The target is a bacterial protein annotated as an SPP1 family predicted phage head-tail adaptor.

Target sequence: MIWRDVIDLITVTRTENDIGDTIEEETARQVFANKKSIRQSEFYQAMQTGLQPELMFEVRTSDYQGEKKLSYNNTTYSIIRTYTKNEEITELICSGLVGDG

Starting nanobody, numbered consecutively along the chain: QVQLQESGGGLVQAGGSLRLSCAASGTFSSINIMGWYRQAPGKEREFVAAIASMGLTNYADSVKGRFTISRDNAKNTVYLQMNSLKPEDTAVYYCAVSVGLLGSGGTGEYWGQGTQVTVSS

The two are predicted to dock like this:
Amino acid sequence: MIWRDVIDLITVTRTENDIGDTIEEETARQVFANKKSIRQSEFYQAMQTGLQPELMFEVRTSDYQGEKKLSYNNTTYSIIRTYTKNEEITELICSGLVGDG
Amino acid sequence: QVQLQESGGGLVQAGGSLRLSCAASGTFSSINIMGWYRQAPGKEREFVAAIASMGLTNYADSVKGRFTISRDNAKNTVYLQMNSLKPEDTAVYYCAVSVGLLGSGGTGEYWGQGTQVTVSS
């Protein structure tokens, strides 16, 4: 398998400053990825949750650390489901723009 | 319509070094990702290292710290510097690229013919 794309895996950290305000920090980590079609089973799962899957990415399993958001082509997506296909490949099922961020 | 020319393989003793090169030529709008893959006898082809046009790199765990991938975008050439070689690194090493195609905006995948690396103990 050949790697064809790059995505940013996004971690959001929430902390509190000295006066009690909530501070959100986003950090991004680039990884290689392959964009793939959404499987039929994901469509049925989306009907149960109300989250519409838009994209699926394959990434190296060792590159995925449990992030909940990613960016591709300047668009932010939510990672709504993951499947470890094998020891090398993890599938990230993505829904469109996250309302919170 | 993309040709890959690999060089730099050979026989080396364990602990030694080799540098592989792969030059891409032909018709394309861009070379998005260049990478190295290897296949040892009786095994499936495995990922070794890749580099994107903007410099992002990734390595298989088995080669991290020993191998370094780099590219010269002006020459459309990718390099693999292999240090501290082990007998387990013995394999045919393949260059592969992901390119943007002219006209349609699609992508193409191209593979080199492979170069043998043999590490003796």
């Amino acid at each position: 398998m050949i790697w064809r794309d790059v995505i940013d895996l996004i971690t959001v950290t929430r902390t509190e400053n000295d006066i009690g305000d909530t501070i959100e920090e986003e950090t991004a980590r680039q990884v290689f990825a392959n964009k793939k079609s959404i499987r039929q089973s994901e469509f049925y799962q989306a009907m149960q949750t109300g989250l519409q899957p838009e994209l699926m990415f394959e990434v190296r399993t060792s590159d995925y650390q449990g992030e909940k958001k990613l960016s591709y082509n300047n668009t932010t997506y939510s990672i709504i489901r993951t499947y470890t296909k094998n020891e090398e490949i993890t599938e990230l099922i993505c829904s469109g723009l996250v309302g919170d961020g | 319509q993309v040709q890959l020319q690999e060089s730099g393989g050979g026989l080396v003793q364990a602990g030694g070094s080799l540098r592989l090169s792969c030059a891409a030529s032909g018709t394309f709008s861009s070379i998005n990702i260049m990478g190295w893959y290897r296949q040892a006898p009786g095994k499936e082809r495995e990922f070794v290292a890749a580099i994107a046009s903007m410099g992002l790199t990734n390595y298989a765990d088995s080669v991290k710290g020993r191998f370094t991938i780099s590219r010269d975008n002006a020459k459309n050439t990718v390099y693999l510097q292999m240090n501290s070689l082990k007998p387990e690194d013995t394999a045919v090493y393949y260059c592969a690229v992901s390119v943007g195609l002219l006209g349609s905006g699609g992508t193409g995948e191209y593979w080199g013919q492979g170069t043998q690396v043999t590490v003796s103990s």

All structures and binding effects described here come from calculation, not from experiment.

The first mutant carries I33F+A50F+I51L, in the nanobody's CDR1 and CDR2, and its predicted binding is reduced. Positions 33 and 50 gain aromatic rings, while position 51 exchanges one branched hydrocarbon for another. Neither this mutant nor the starting design is placed reliably on the target, so no particular contact can be blamed. The starting design remains the incumbent, the best design so far and the one on which the next mutant is built.

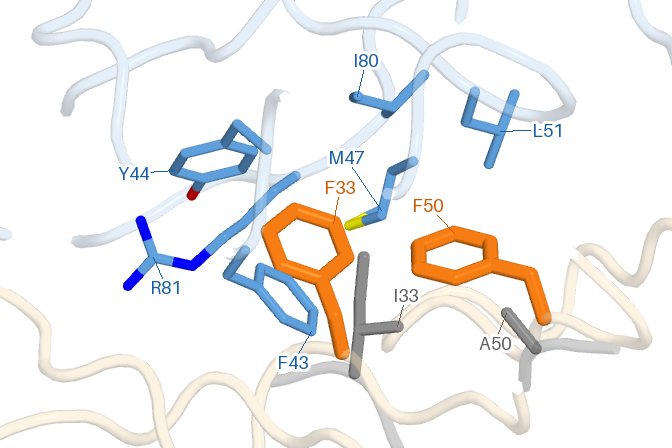
I33F+A50F near target Phe43, Tyr44, Met47, Leu51, Ile80 and Arg81, with the old binder laid onto the new pose, old side chains in gray, new ones in orange and target residues in blue. Dashes in these pictures mark polar contacts in a single prediction; the description keeps to bonds found in a majority of the models.

E109Q, in CDR3, is disfavored by the calculation. Glutamine has nearly the shape of glutamate but lacks its negative charge, which suggests that the charge is useful here. With the binding mode uncertain both before and after, that remains a tentative inference. The incumbent keeps Glu109.

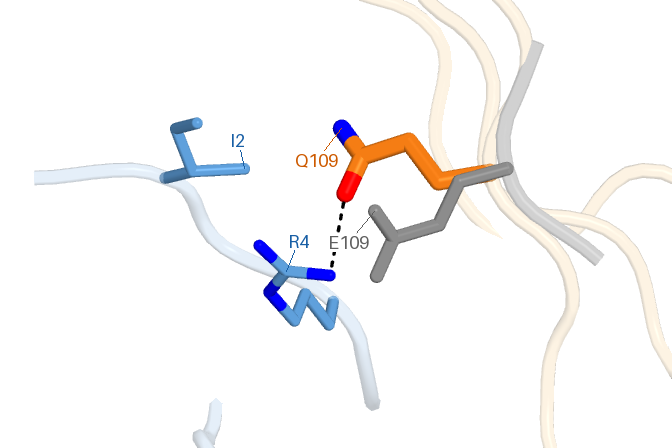
E109Q beside target Ile2 and Arg4, with the old binder laid onto the new pose.

The triple mutant N32Y+I33A+I51V is a poorer predicted binder. It puts a large aromatic side chain into CDR1, trims the neighboring isoleucine to a methyl group and shortens position 51 in CDR2. The model again offers no dependable placement from which to separate these effects, and the substitutions are dropped.

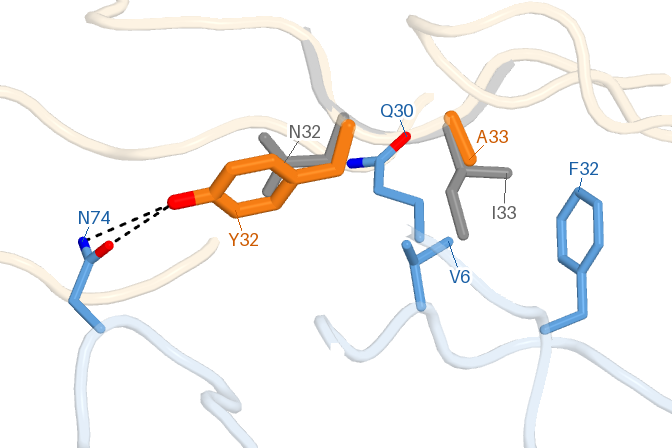
N32Y+I33A near target Val6, Gln30, Phe32 and Asn74, with the old binder laid onto the new pose.

With S98G+E109D, both in CDR3, predicted binding is essentially unchanged. Position 98 loses its side chain, and position 109 becomes shorter while staying acidic. This fits the idea that the charge at 109 matters, although a tie between two uncertainly docked designs is thin evidence. A tie does not displace the incumbent.

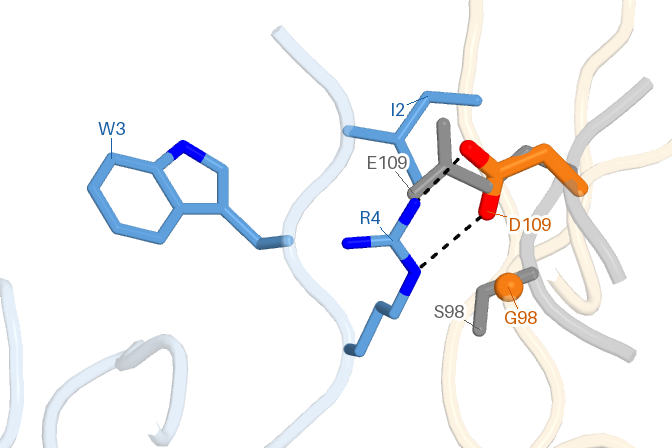
S98G+E109D alongside target Ile2, Trp3 and Arg4.

L56I, in CDR2, makes no real difference to predicted binding. The substitution moves the side chain's branch point closer to the backbone without altering its size or hydrophobicity. The nanobody still has no well-defined position on the target, and Leu56 stays.

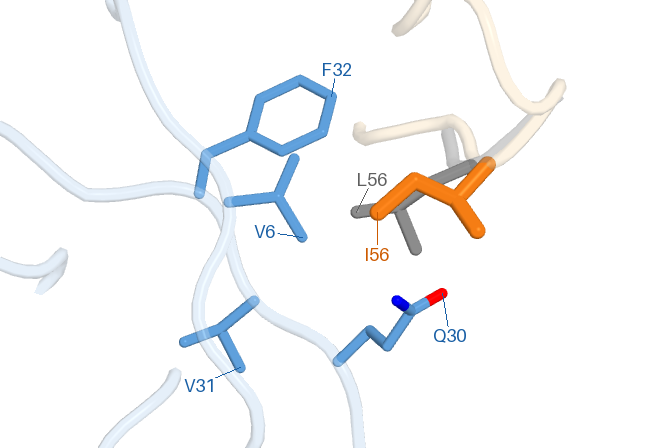
L56I with target Val6, Gln30, Val31 and Phe32.

Next door in CDR2, T57P is neither favored nor disfavored by the calculation. Proline restricts the backbone and removes its amide hydrogen, a sizable chemical change, yet the docking is as unresolved as before. The substitution is not kept.

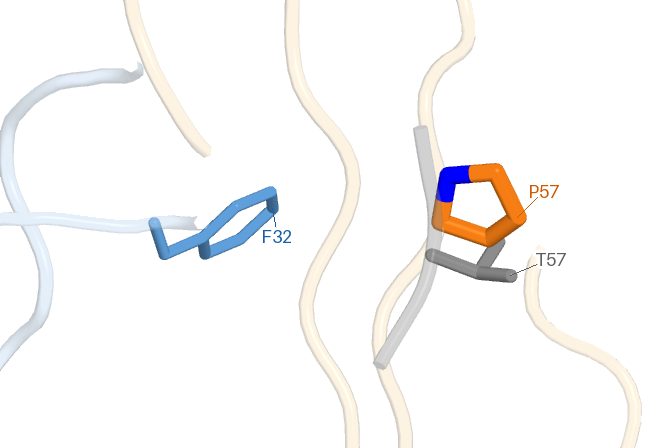
T57P and target Phe32.

The V97I mutant is predicted to bind about as well as the incumbent. It adds one carbon to a hydrophobic side chain at the base of CDR3, and no trustworthy interface emerges. The starting design stays in place.

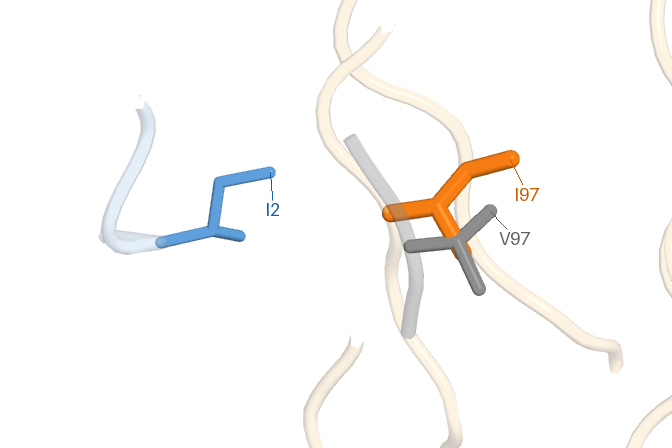
V97I and target Ile2.

For L56N+S98D+T107L, predicted binding is reduced. A hydrophobic CDR2 residue turns polar, while CDR3 gains a negative charge at 98 and a hydrophobic side chain at 107. Any of these could be responsible, and the uncertain structures cannot say which. None is carried forward.

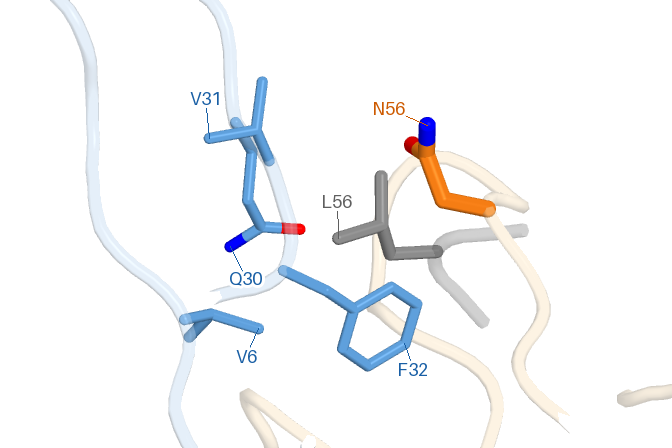
L56N among target Val6, Gln30, Val31 and Phe32.

A52M, in CDR2, is predicted to bind worse. Methionine needs much more room than alanine, so crowding is a possible cause, but neither structure is secure enough to show it. The incumbent retains Ala52.

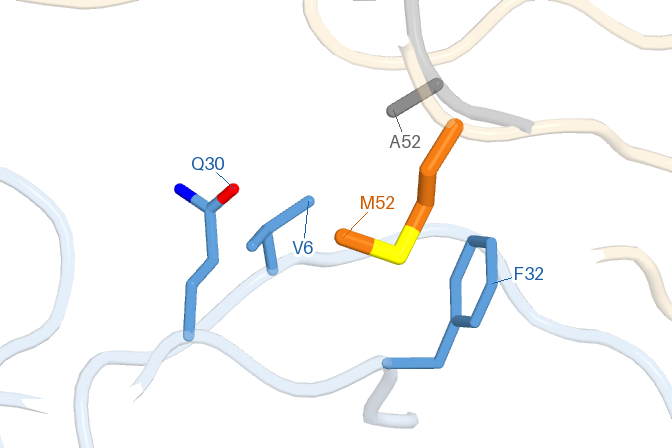
A52M near target Val6, Gln30 and Phe32.

With M54K, also in CDR2, predicted binding is greatly improved. The nanobody, whose placement was uncertain with methionine here, now settles into a definite binding mode. Its Lys54 forms a salt bridge with target Asp8, lies against target Gln30 and makes a backbone hydrogen bond to that same glutamine.

Lysine resembles methionine in having a long, flexible chain that can rest against a neighbor, but it ends in a positive charge. Pairing that charge with Asp8 plausibly helps select one orientation, although shedding the hydrophobic methionine may also contribute. Because the substitution is made alone, the gain belongs to this position. M54K becomes the incumbent.

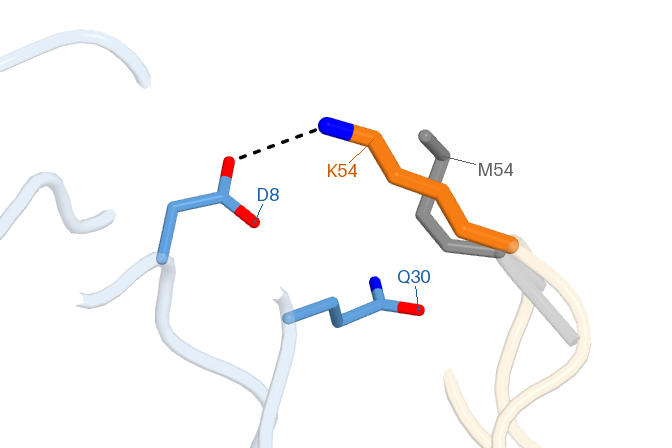
M54K with target Asp8 and Gln30, the old binder laid onto the new pose.

Built on that design, S30R+G100Q+L102A is a better predicted binder. None of the three original residues has a consistent contact with the target. In CDR1, the new Arg30 reaches target Asn73 and hydrogen-bonds to it, while in CDR3 Gln100 grazes the same asparagine and Ala102 stays out of the interface. Elsewhere, the nanobody's Asn58 switches its hydrogen bond from target Arg60 to target Trp3.

Long polar side chains can span a gap that serine and glycine cannot, and an asparagine amide offers them both a donor and an acceptor. Extending the interface to Asn73 is therefore a reasonable explanation, though no single substitution can be credited. All three pass into the new incumbent.

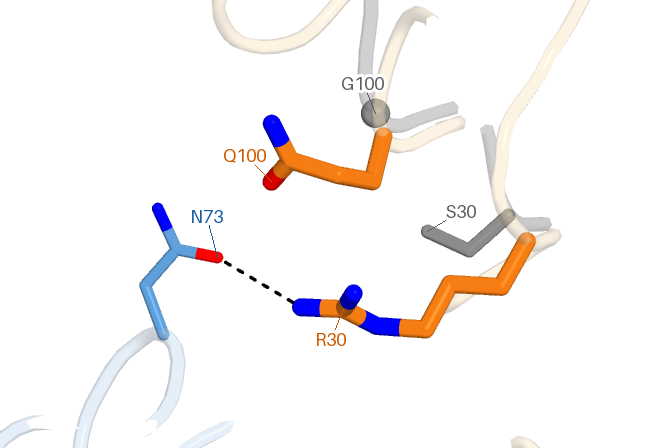
S30R+G100Q and target Asn73.

The CDR2 pair L56I+N58T is favored by the calculation. Leu56 rests on target Val31 and Phe32, and isoleucine keeps that contact while extending it to target Gln30. Asn58 hydrogen-bonds to target Trp3 and lies against target Phe32 and Arg60, whereas threonine holds on to Phe32 alone.

The design thus gives up a hydrogen bond and still comes out ahead. One reading is that side chains branched close to the backbone fit well against this largely nonpolar stretch of target strand. L56I was neutral on its own, but in a nanobody with no settled binding mode, so that result cannot assign the present gain to N58T. Both substitutions join the incumbent.

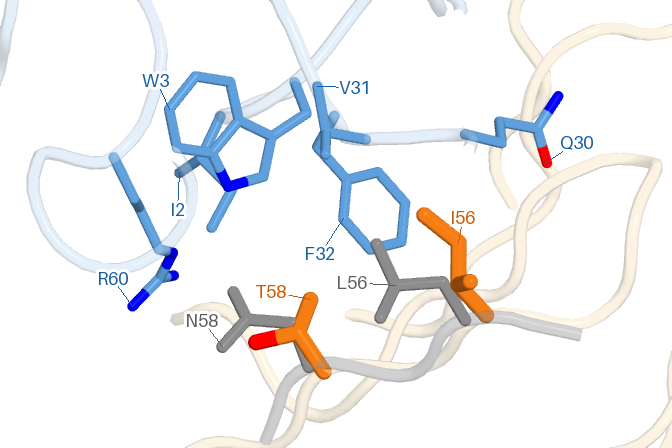
L56I+N58T with target Ile2, Trp3, Gln30, Val31, Phe32 and Arg60.

I51W+S98A is predicted to bind much worse. At position 51 in CDR2, tryptophan only brushes target Phe32, just as isoleucine does, so the added bulk buys nothing. In CDR3, Ser98 sits against target Met1 and Arg4 and hydrogen-bonds to the backbone of Arg4. Alanine, which has no hydroxyl, stays against Arg4 but loses both that bond and Met1.

The changes spread further. The nanobody's Ile33 and Tyr37 let go of Met1, and its Arg30 no longer bonds to target Asn73. Tyr37 now meets target Ile2 and the backbone of Trp3, and the nanobody's Phe47 also meets Trp3. The target's N-terminus appears to have slipped, perhaps through the missing hydroxyl, perhaps because tryptophan disturbs the nanobody's own packing. The incumbent stands.

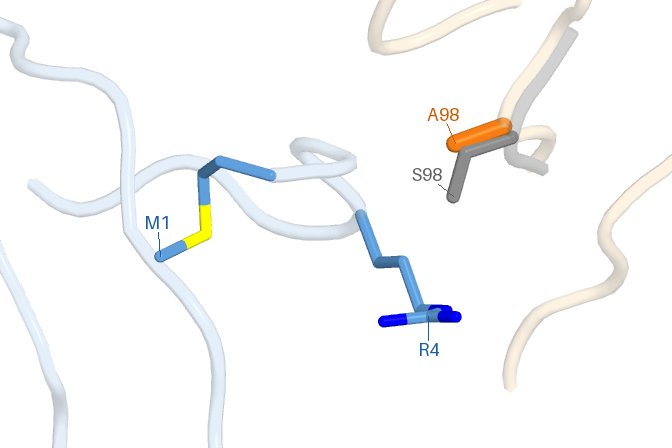
S98A beside target Met1 and Arg4.

The calculation strongly disfavors I33M+G55H+T57W. The mutant no longer docks in any reliable way, so only the old contacts offer clues. Ile33 of CDR1 is central to the incumbent's interface, touching target Met1, Trp3, Arg4, Asp5, Val6 and Phe32, and flexible methionine may fill that space less well than a compact, branched side chain.

In CDR2, Gly55 and Thr57 only skim target Gln30 and Phe32, respectively, and both are replaced by bulky rings. Glycine also permits backbone angles that other residues find costly, so histidine could distort the loop. The causes cannot be separated, and the mutant is discarded.

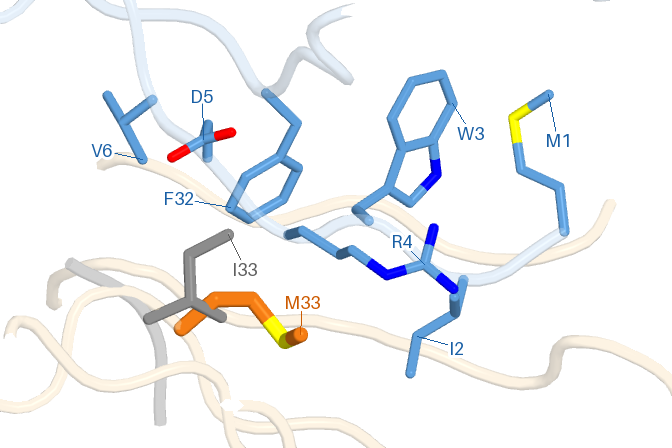
I33M among target Met1, Ile2, Trp3, Arg4, Asp5, Val6 and Phe32.

T57V leaves predicted binding about where it was. Valine has threonine's shape with a methyl in place of the hydroxyl, and both make only glancing contact with target Phe32. The hydroxyl at this CDR2 position seems to contribute little. Thr57 stays in the incumbent.

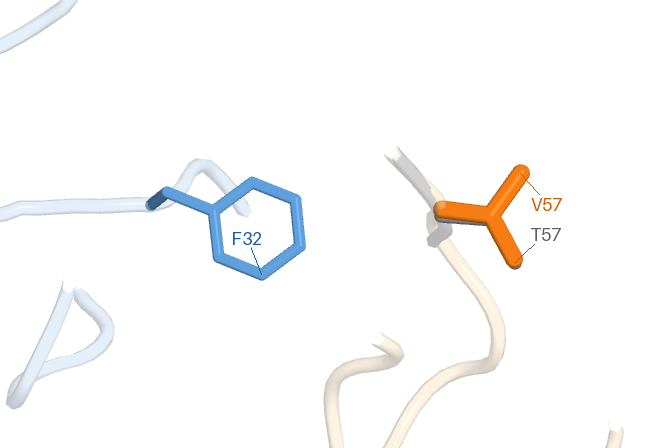
T57V next to target Phe32.

G55H+A96M+E109I is a far poorer predicted binder. Here too the defined binding mode disappears. In the incumbent's CDR3, Ala96 and Glu109 both lie against target Met1, and Glu109 also hydrogen-bonds to the Met1 backbone and forms a salt bridge with target Arg4. Isoleucine's side chain can make neither polar interaction, and methionine at 96 may take up room that Met1 needs.

G55H in CDR2 is shared with the previous mutant that lost its placement, which makes it a suspect without isolating it. None of the three is kept.

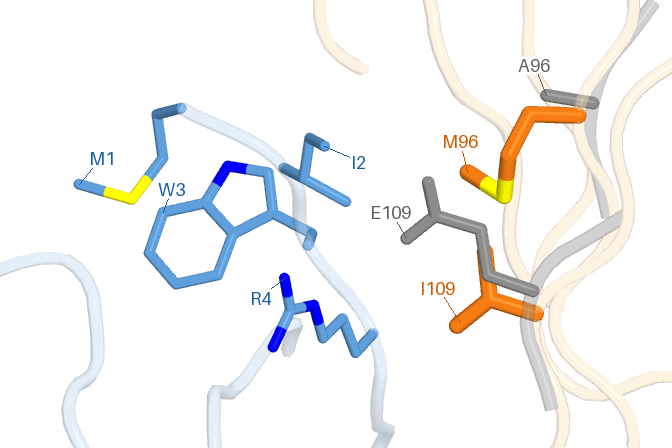
A96M+E109I with target Met1, Ile2, Trp3 and Arg4.

With I56L+T107I, predicted binding is sharply reduced. Returning to leucine in CDR2 preserves the contact with target Val31 and Phe32 but gives up target Gln30. The nanobody's Ser53 and Lys54 lose their hydrogen bonds to Gln30 as well, and its Asn32 comes away from target Val6. In CDR3, position 107 remains peripheral, with threonine brushing target Arg4 and Asp5 and isoleucine brushing target Asp5 and Tyr72.

The cluster of losses around Gln30 suggests that Ile56 helps seat CDR2 once the nanobody is docked. A contribution from T107I, which puts a hydrophobic group near an acidic residue, cannot be excluded. The incumbent keeps Ile56 and Thr107.

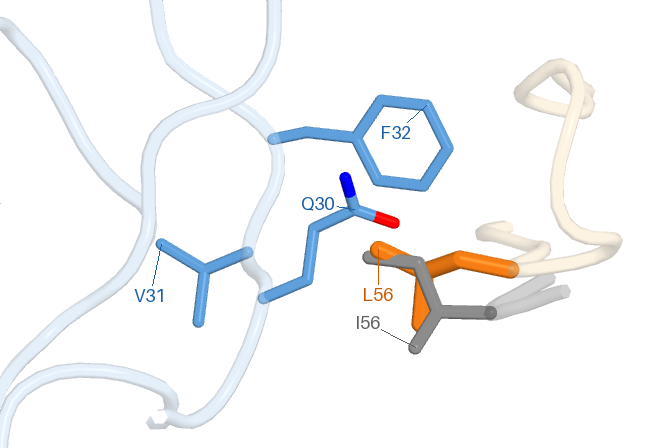
I56L against target Gln30, Val31 and Phe32.

For K54G+T58I+G108E, predicted binding is roughly unchanged. In CDR2, Gly54 retains the backbone hydrogen bond to target Gln30 but loses lysine's packing there and its salt bridge with target Asp8. Ile58 covers more surface than threonine, adding target Trp3 and Arg60 to Phe32. Position 108 in CDR3 has no lasting target contact as either residue. Elsewhere, the nanobody's Asn32 leaves target Val6 and its Ala50 leaves Phe32.

This tie qualifies the lesson of M54K, since the salt bridge is evidently dispensable in this background. Broader packing by Ile58 may compensate for it, or part of the earlier gain may have come from removing methionine. The incumbent is retained.

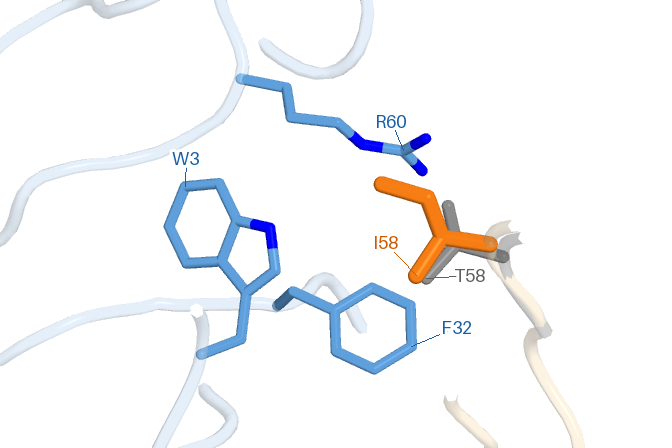
T58I with target Trp3, Phe32 and Arg60.

Predicted binding falls steeply with N32S+G55P+E109Q. In CDR1, Asn32 rests on target Val6, which the shorter serine hardly reaches. In CDR2, proline stiffens the backbone and loses glycine's light contact with target Gln30. In CDR3, Gln109 merely grazes target Arg4, giving up glutamate's salt bridge along with its packing and hydrogen bond at target Met1.

The target's N-terminus shifts again. The nanobody's Ile33 and Tyr37 lose Met1, and Tyr37 loses its hydrogen bond to the backbone of target Ile2. Instead, Tyr37 and the nanobody's Trp111 lean on Ile2, and its Phe47 on target Trp3. E109Q was also disfavored alone, so the lost charge probably contributes, though it need not explain the whole drop. The mutant is set aside.

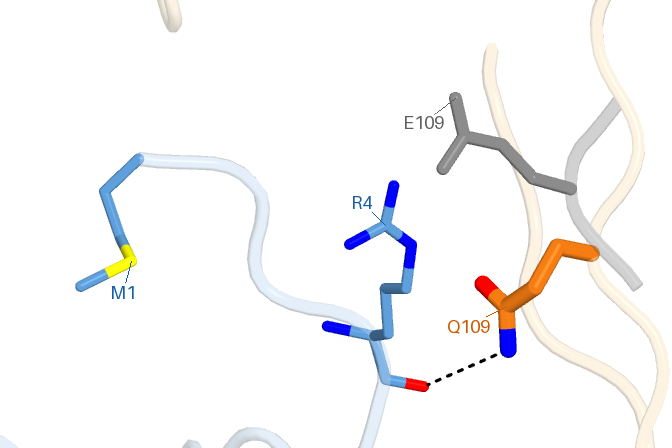
E109Q beside target Met1 and Arg4.

The best design overall is the incumbent carrying S30R+M54K+L56I+N58T+G100Q+L102A. It is predicted to bind far better than the starting nanobody, with a confidently modelled interface.

Final sequence: QVQLQESGGGLVQAGGSLRLSCAASGTFSRINIMGWYRQAPGKEREFVAAIASKGITTYADSVKGRFTISRDNAKNTVYLQMNSLKPEDTAVYYCAVSVQLAGSGGTGEYWGQGTQVTVSS

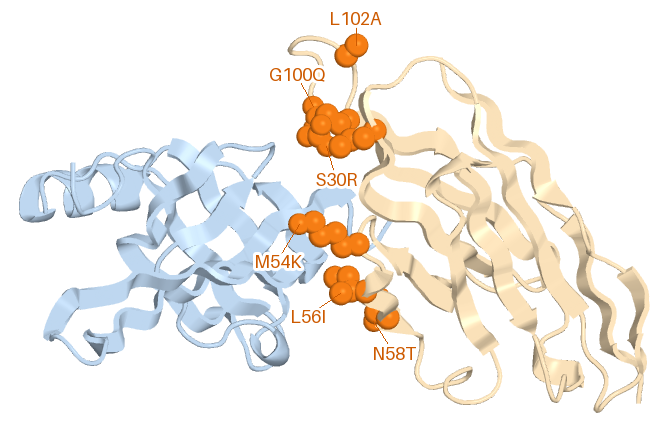
The whole final complex, with the target in pale blue, the binder in pale orange and the side chains that differ from the start as orange spheres.

The predictions favor a binder that holds the target's N-terminal residues and the strand from Gln30 to Phe32 together. Target Met1 is cradled by the nanobody's Ile33, Ala96, Ser98 and Glu109 and by the framework residues Tyr37 and Trp111, while Phe47 meets target Ile2. This region appears to want an acidic side chain at 109 for target Arg4, a small residue at 96, and a small one at 98, where serine can bond to the target backbone. Compact, branched Ile33 links it to target Val6 and Phe32, with Asn32 also resting on Val6.

Along the strand, the calculation favors isoleucine at nanobody position 56 and threonine, or possibly isoleucine, at 58, with small alanines at 50 and 52 against target Phe32. Ser53 and the backbone at 54 supply hydrogen bonds to target Gln30. Lysine at 54 complements target Asp8 and is strongly preferred to methionine, though glycine is tolerated alongside other changes. At the edge, the long polar side chains of Arg30 and Gln100 both hydrogen-bond to target Asn73 in the final model.

The changes to avoid are neutralizing position 109 and enlarging Ala52, each disfavored on its own in the starting design. Replacing Ile33, Ile51 or Gly55, returning to leucine at 56 and making 107 hydrophobic also accompany poorer predicted binding, but only in combinations, so those warnings are less certain.